# Shaping a nanobody against a bacterial DUF2283 protein

The target is a bacterial DUF2283 domain-containing protein, or possibly one domain of it: MKISYDAEVDALSITFRETTVTTQHLAEGIAADYDAEGQLAGIEILDAVKRFGGQETLRQVIIEGIGLSVTNENMTNVEKTTA

The starting binder is a 126-residue nanobody: QVQLVESGGGSVQAGGSLRLSCAASGNISSIKYMGWFRQAPGKEREGVAALKTSNGIAYYADSVKGRFTVSLDNAKNTVYLQMNSLKPEDTALYYCAAFVRDLAPSSFYPELVKYWGQGTQVTVSA

Predicted starting complex, target first:
Amino acid sequence: MKISYDAEVDALSITFRETTVTTQHLAEGIAADYDAEGQLAGIEILDAVKRFGGQETLRQVIIEGIGLSVTNENMTNVEKTTA
Amino acid sequence: QVQLVESGGGSVQAGGSLRLSCAASGNISSIKYMGWFRQAPGKEREGVAALKTSNGIAYYADSVKGRFTVSLDNAKNTVYLQMNSLKPEDTALYYCAAFVRDLAPSSFYPELVKYWGQGTQVTVSA
């Protein structure tokens, strides 16, 4: 999954899969993208920092329990780890 | 600068089809997404469809799902909107739009559009 933030327009996007989608506006500034089977493929949030009440949410990303690939060896710099 | 030139608008009976074209010229390497908005009289401009220019992944408004198809000819830098099963409610001025941000345009906010075309009229009679 890809998480992107554009500071110039204060927009956050989460892409789960790149596929053809139909977009639903969930609320002002919040949209969801659904594939042909009705499964969620993306989320977009406008005015993201404004909605979070500041930049603190974007200063740190903690990723837990998501399908990260880790080798069977103890590695400190895995290319597929989160940023 | 980018210039967008639309063509293909016209009048058609309900149930008919039209194909709109939008040729892009100028600094086209800056364009990340291309698509279509429309505005009916007395209504706000609304998004119709868009695609990512790098891979052709498309984004559709719910109101046109299954009836409209957006596509890209990279060799001509031209985006198309194939409109099938047209309804009188599809009557509007259709605008080509170019987005220069690498941010999916699924919200279809007009404020995210960098370049607009002049618009081409589509009229669907009952």

The site spans target strand residues around S4–D6, A11–T15, V21–H25, I30–D33 and E44–L46, along with neighboring loops. All structures and binding effects here are computed rather than measured, and may be mistaken.

Numbering runs sequentially along each chain, without an antibody scheme. Substituted residues always belong to the nanobody, and the residues they touch belong to the target. Each variant is built on the current lead and compared with it.

## CDR3 and the target surface

The first variant makes S106->P, S107->A and Y109->F in CDR3. The starting design has no reliable docked position, so the old residues have no contacts to describe. The trio is predicted to boost binding and becomes the current lead. F109 rests against target H25, G29, I30, E44 and L46, while P106 and A107 make no lasting contact. Phenylalanine may suit this partly greasy patch and proline may stiffen the loop, but their contributions can't be separated.

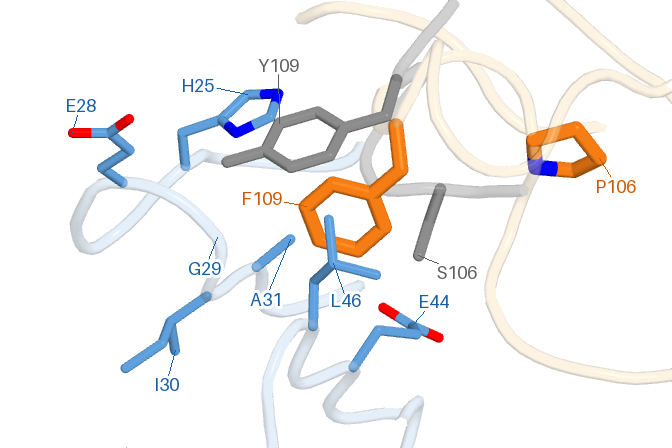
Y109->F and S106->P near target H25, I30, E44 and L46, with old side chains gray, new ones orange and target residues blue. In every panel, a dashed line is a polar contact in that particular model; a bond that most other predictions lack is treated as absent in the text.

## CDR2 and CDR3 along the strands

Next come I57->A and Y59->W in CDR2, with F109->E. I57 lies against target E18 and T19, Y59 against V21, and F109 in its patch. Expected affinity falls sharply, and the nanobody no longer docks convincingly. One likely problem is placing a negative charge beside target E44 and the nonpolar I30 and L46.

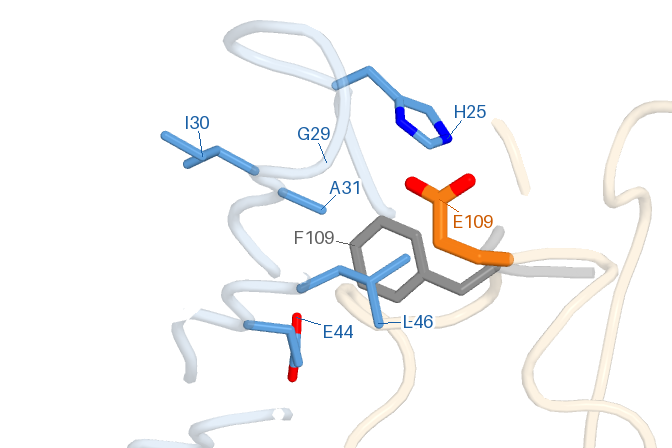
F109->E laid onto the earlier pose, near target I30, E44 and L46.

A58->H, R101->F and F108->Y touch three separate spots. A58 makes a backbone hydrogen bond to the backbone of target V21, R101 forms salt bridges with D6 and E8, and F108 leans on T23 and H25. The combination is computed to be strongly unfavorable, leaving no dependable pose. Phenylalanine cannot replace arginine's charge pairing, which may be part of the cost.

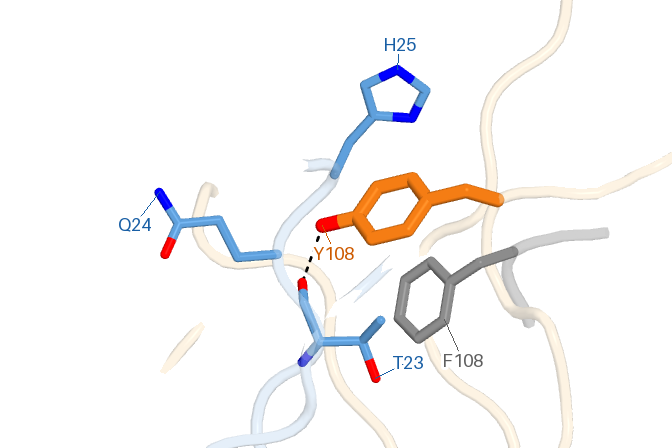
F108->Y beside target T23, Q24 and H25.

Another variant combines R101->I, L103->I and F109->V. Besides the salt bridges of R101 and the patch under F109, this involves L103, which sits on target S4, A11 and S13. It is predicted to diminish binding greatly, and no clear complex emerges. The positive charge is gone, and valine probably covers too little of the patch.

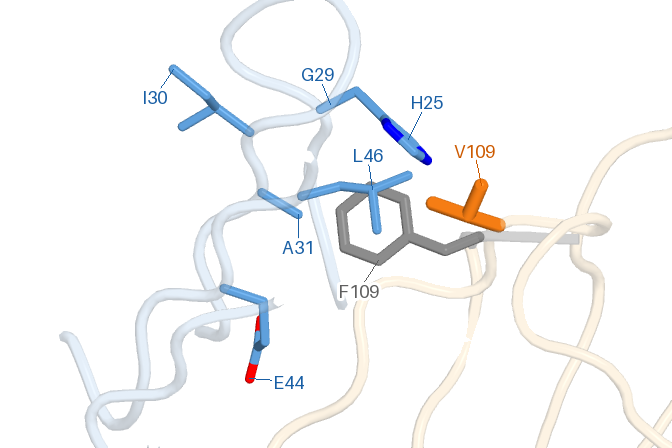
F109->V laid onto the earlier pose, near target H25, I30 and L46.

Y59->D, L103->Y and P105->N replace residues that contact target V21, the S4/A11/S13 surface and E44, respectively. A large drop in affinity is expected, with the docking now uncertain. Aspartate seems a poor neighbor for valine, and tyrosine may be too bulky for leucine's spot.

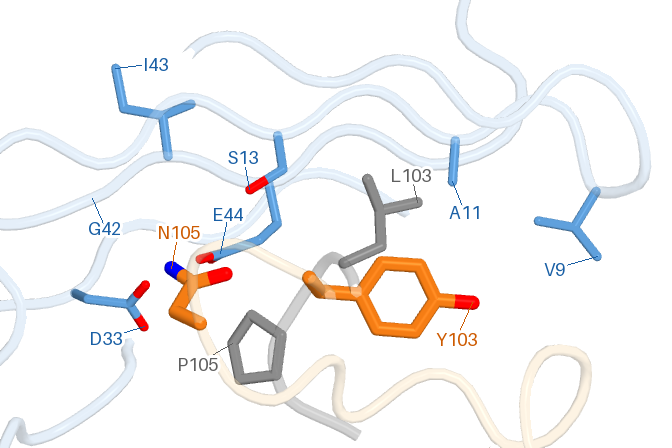
L103->Y and P105->N laid onto the earlier pose, near target A11, S13 and E44.

The pair Y59->P and F109->G swaps out the rings on target V21 and the I30/L46 patch. Predicted binding is much weaker, without a settled pose. Glycine offers no side chain to pack, and proline could distort the backbone next to A58's hydrogen bond.

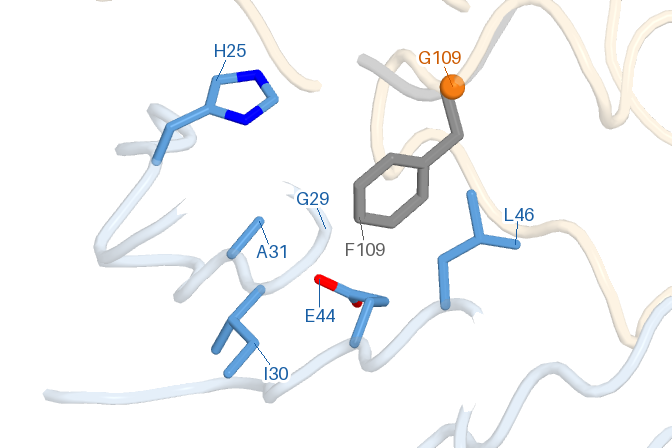
F109->G laid onto the earlier pose, near target H25, I30 and L46.

## CDR3's flanks and position 58

D102->Y, P105->H and L112->W each add a large ring. D102 only grazes target K2, P105 meets E44, and L112 nestles against V9 and L46. The set is computed to be unfavorable and yields no trustworthy complex. Crowding is plausible, though the contacts don't identify a culprit.

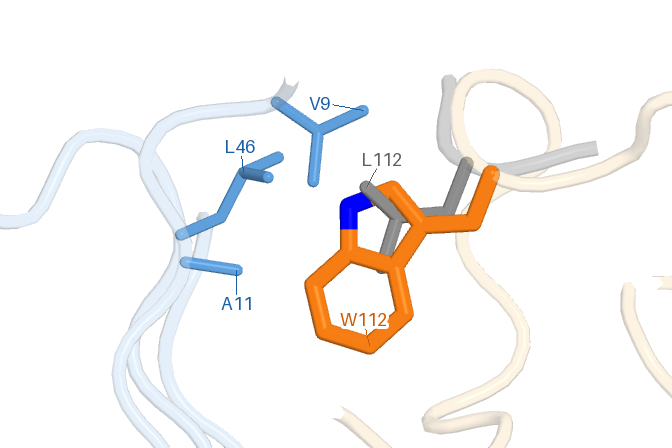
L112->W beside target V9, A11 and L46.

With A58->F, F108->D and E111->M, the residues at stake are A58 on target V21's backbone, F108 on T23 and H25, and E111 on L46. This variant is expected to reduce affinity severely, and its position on the target is unresolved. Aspartate gives up the nonpolar surface at 108, perhaps compounded by extra bulk at 58.

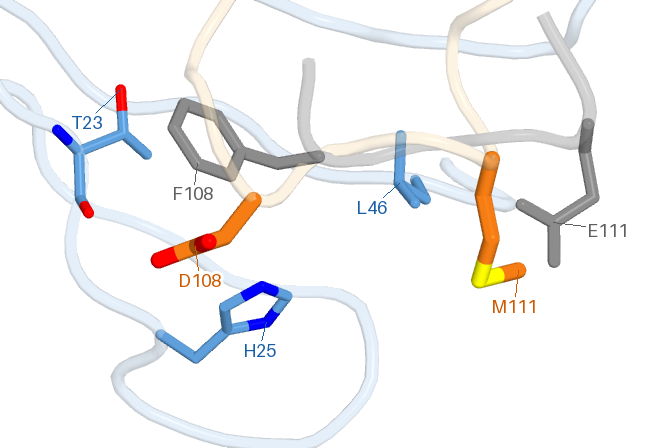
F108->D and E111->M near target T23, H25 and L46.

A58->M and E111->W revisit the residues that meet target V21 and L46. Together they are predicted to diminish binding, again with no reliable docking. Every larger residue tried at 58 belongs to a losing variant, so the close backbone pairing may favor a small side chain, although the substitution is never made alone.

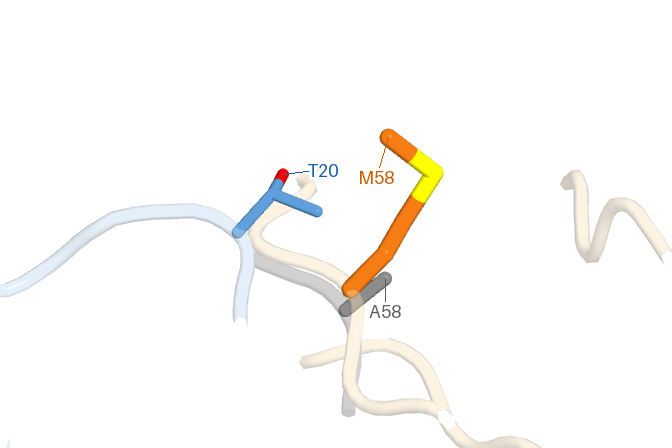
A58->M beside target T20.

The next set is L103->Y, F108->W and L112->P. The old residues cover target S4, A11 and S13, then T23 and H25, then V9 and L46. The computed effect is very unfavorable, and no firm pose remains. Larger rings may not fit, and proline may bend the end of CDR3.

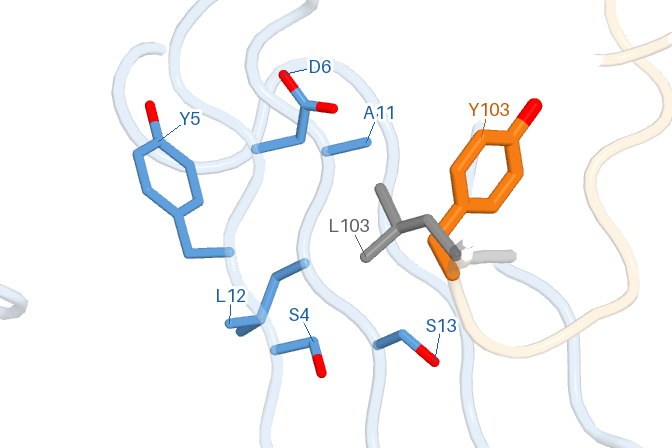
L103->Y laid onto the earlier pose, near target S4, A11 and S13.

## Around the target's V9 and L46

F109->Y, E111->F and L112->G alter three residues that all touch target L46, with F109 also covering the rest of its patch and L112 reaching V9. Predicted binding is essentially unchanged, so the current lead stays. Y109 keeps only L46, F111 settles on V9, and G112 just brushes V9. Nanobody L103 loses target S4 and A11, and F108 loses H25, but A58 and D62 gain backbone hydrogen bonds to target T20 and T23. These gains may offset the losses. Tyrosine at 109 is evidently tolerated in this setting.

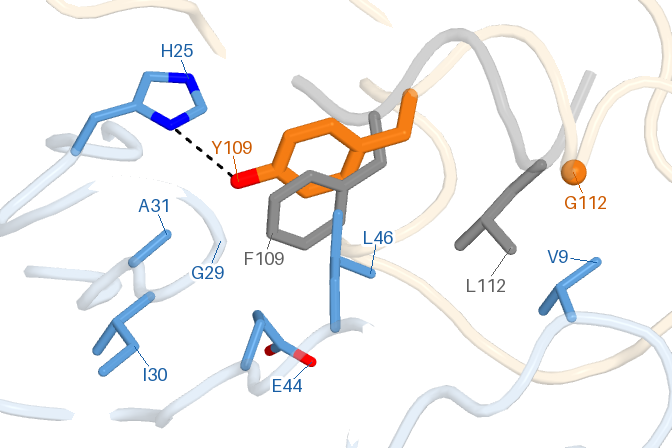
F109->Y and L112->G near target V9, H25, I30 and L46.

R101->S and L112->D replace the arginine paired with target D6 and E8 and the leucine on V9 and L46. Affinity is expected to drop steeply, and the complex is no longer well defined. Losing a positive charge while adding a negative one probably suits this acidic target poorly.

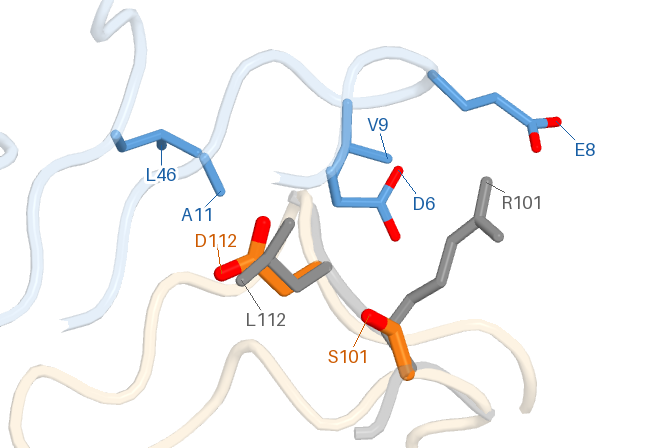
R101->S and L112->D laid onto the earlier pose, near target D6, E8, V9 and L46.

## The V21–H25 strand and its neighbors

G56->S, Y59->F and F108->L follow. G56 has no persistent contact, Y59 lies on target V21, and F108 on T23 and H25. This variant is predicted to boost binding greatly and takes over as the current lead. S56 skims target T20, F59 adds D33 to V21, and L108 keeps T23. Backbone hydrogen bonds appear from nanobody A58 to target T20, L103 to S4 and A107 to H25, while L103 and P105 give up some packing. The slimmer side chains may let the backbones fit together better, though no single substitution can claim the gain.

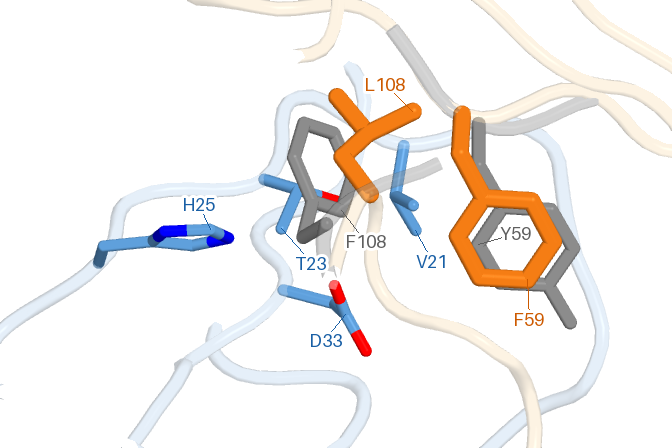
Y59->F and F108->L near target V21, T23, H25 and D33.

In F59->I, R101->N and P105->L, the outgoing F59 contacts target V21 and D33, R101 pairs with D6 and E8, and P105 lightly touches S13 and E44. The result is computed to be unfavorable. I59 meets V21 and T23, L105 reaches D33, and nanobody A104 picks up T15 and E18. However, N101 only hydrogen-bonds to D6, and L103's bond to S4 disappears. The new packing apparently fails to repay the lost polar contacts.

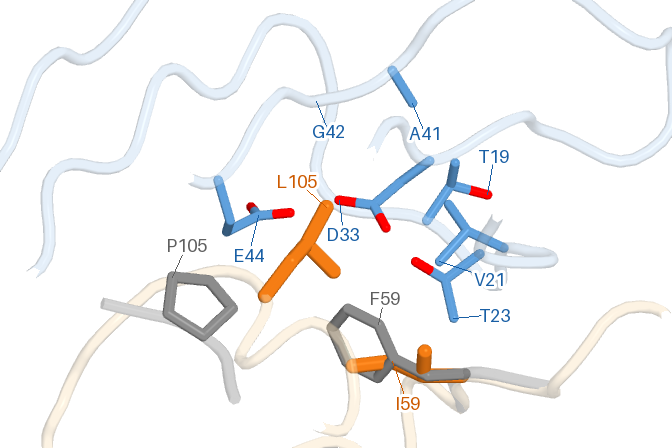
P105->L and F59->I near target V21, T23, D33 and E44.

A104->V and A107->G adjust two small residues. A104 hardly reaches target D6 and A11, while A107 sits against E44 and bonds to H25 through its backbone. The pair is expected to enhance affinity and is carried forward. V104 contacts target Y5, A11, L12 and S13, G107 keeps the H25 bond, and P105 regains E44. Valine probably fills space that alanine left empty, while glycine may help the loop settle.

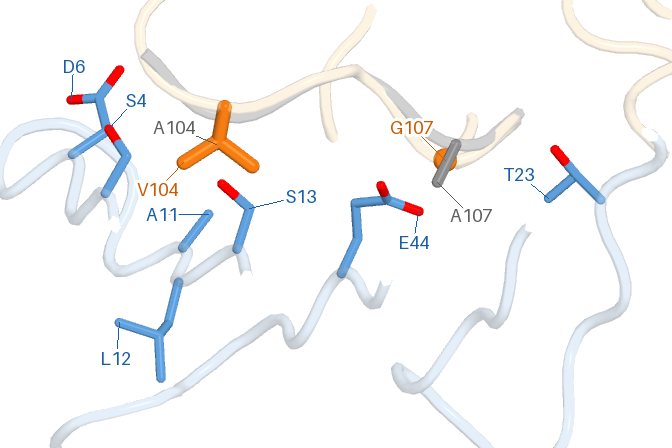
A104->V and A107->G near target A11, L12, S13 and E44.

## CDR2 and the E18–T20 loop

N55->D, S56->H and I57->E change adjacent residues. N55 and S56 just graze target E18 and T20, and I57 rests on E18 and T19. Binding is predicted to diminish sharply, so the current lead stands. The nanobody adopts a different pose, with none of the new residues in steady contact. Repulsion between the added acids and target E18 is a reasonable explanation.

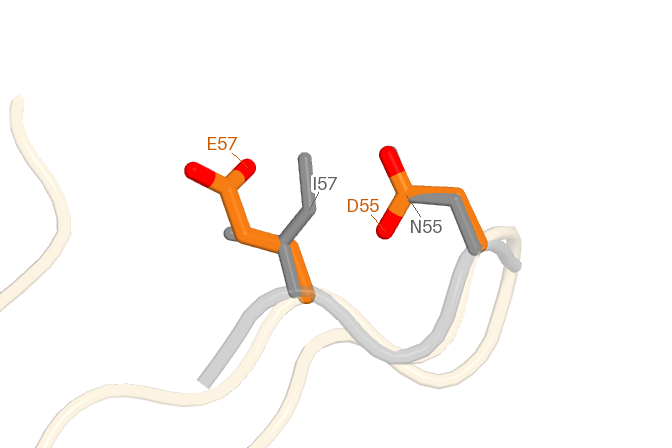
I57->E and N55->D, with the old binder laid onto the new pose and no target residue close enough to draw.

## What this target wants

The best design carries G56->S, Y59->F, A104->V, S106->P, S107->G, F108->L and Y109->F. It has a confidently modelled interface and is predicted to bind far better than the start.

Its sequence is: QVQLVESGGGSVQAGGSLRLSCAASGNISSIKYMGWFRQAPGKEREGVAALKTSNSIAFYADSVKGRFTVSLDNAKNTVYLQMNSLKPEDTALYYCAAFVRDLVPPGLFPELVKYWGQGTQVTVSA

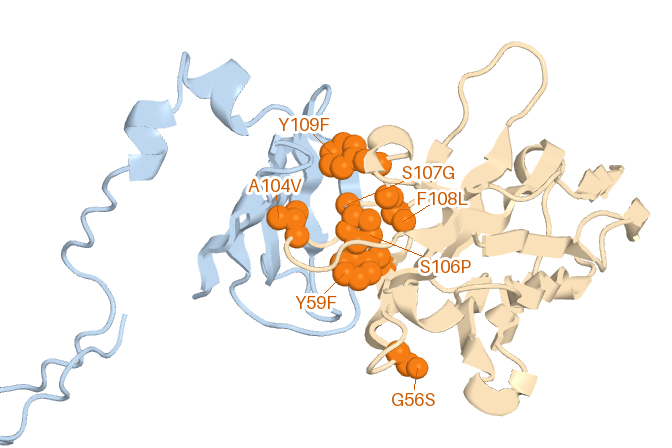
The final complex, with the target pale blue, the binder pale orange and side chains that differ from the start as orange spheres.

The predictions favor a nanobody that pairs backbones with the target's V21–T23 strand through A58 and framework Y60, with a small residue at 58 and nonpolar I57 and F59 alongside. They also favor positive charge facing the target's acids: nanobody K52 against E18, and R101 against D6 and E8.

In CDR3, the preferred arrangement has L103 and G107 bonding through their backbones to target S4 and H25, valine at 104 on the A11–S13 strand, proline at 105 and leucine at 108. An aromatic ring at 109 covers the I30/L46 patch, with L112 nearby on target V9 and L46.

The modelling argues against new acids at 55, 57, 59, 108, 109 or 112, bulk at 58, larger rings at 103 or 108, small residues at 109, and replacing R101. Because substitutions always came in groups, each of these preferences is an inference from variants that changed several things at once.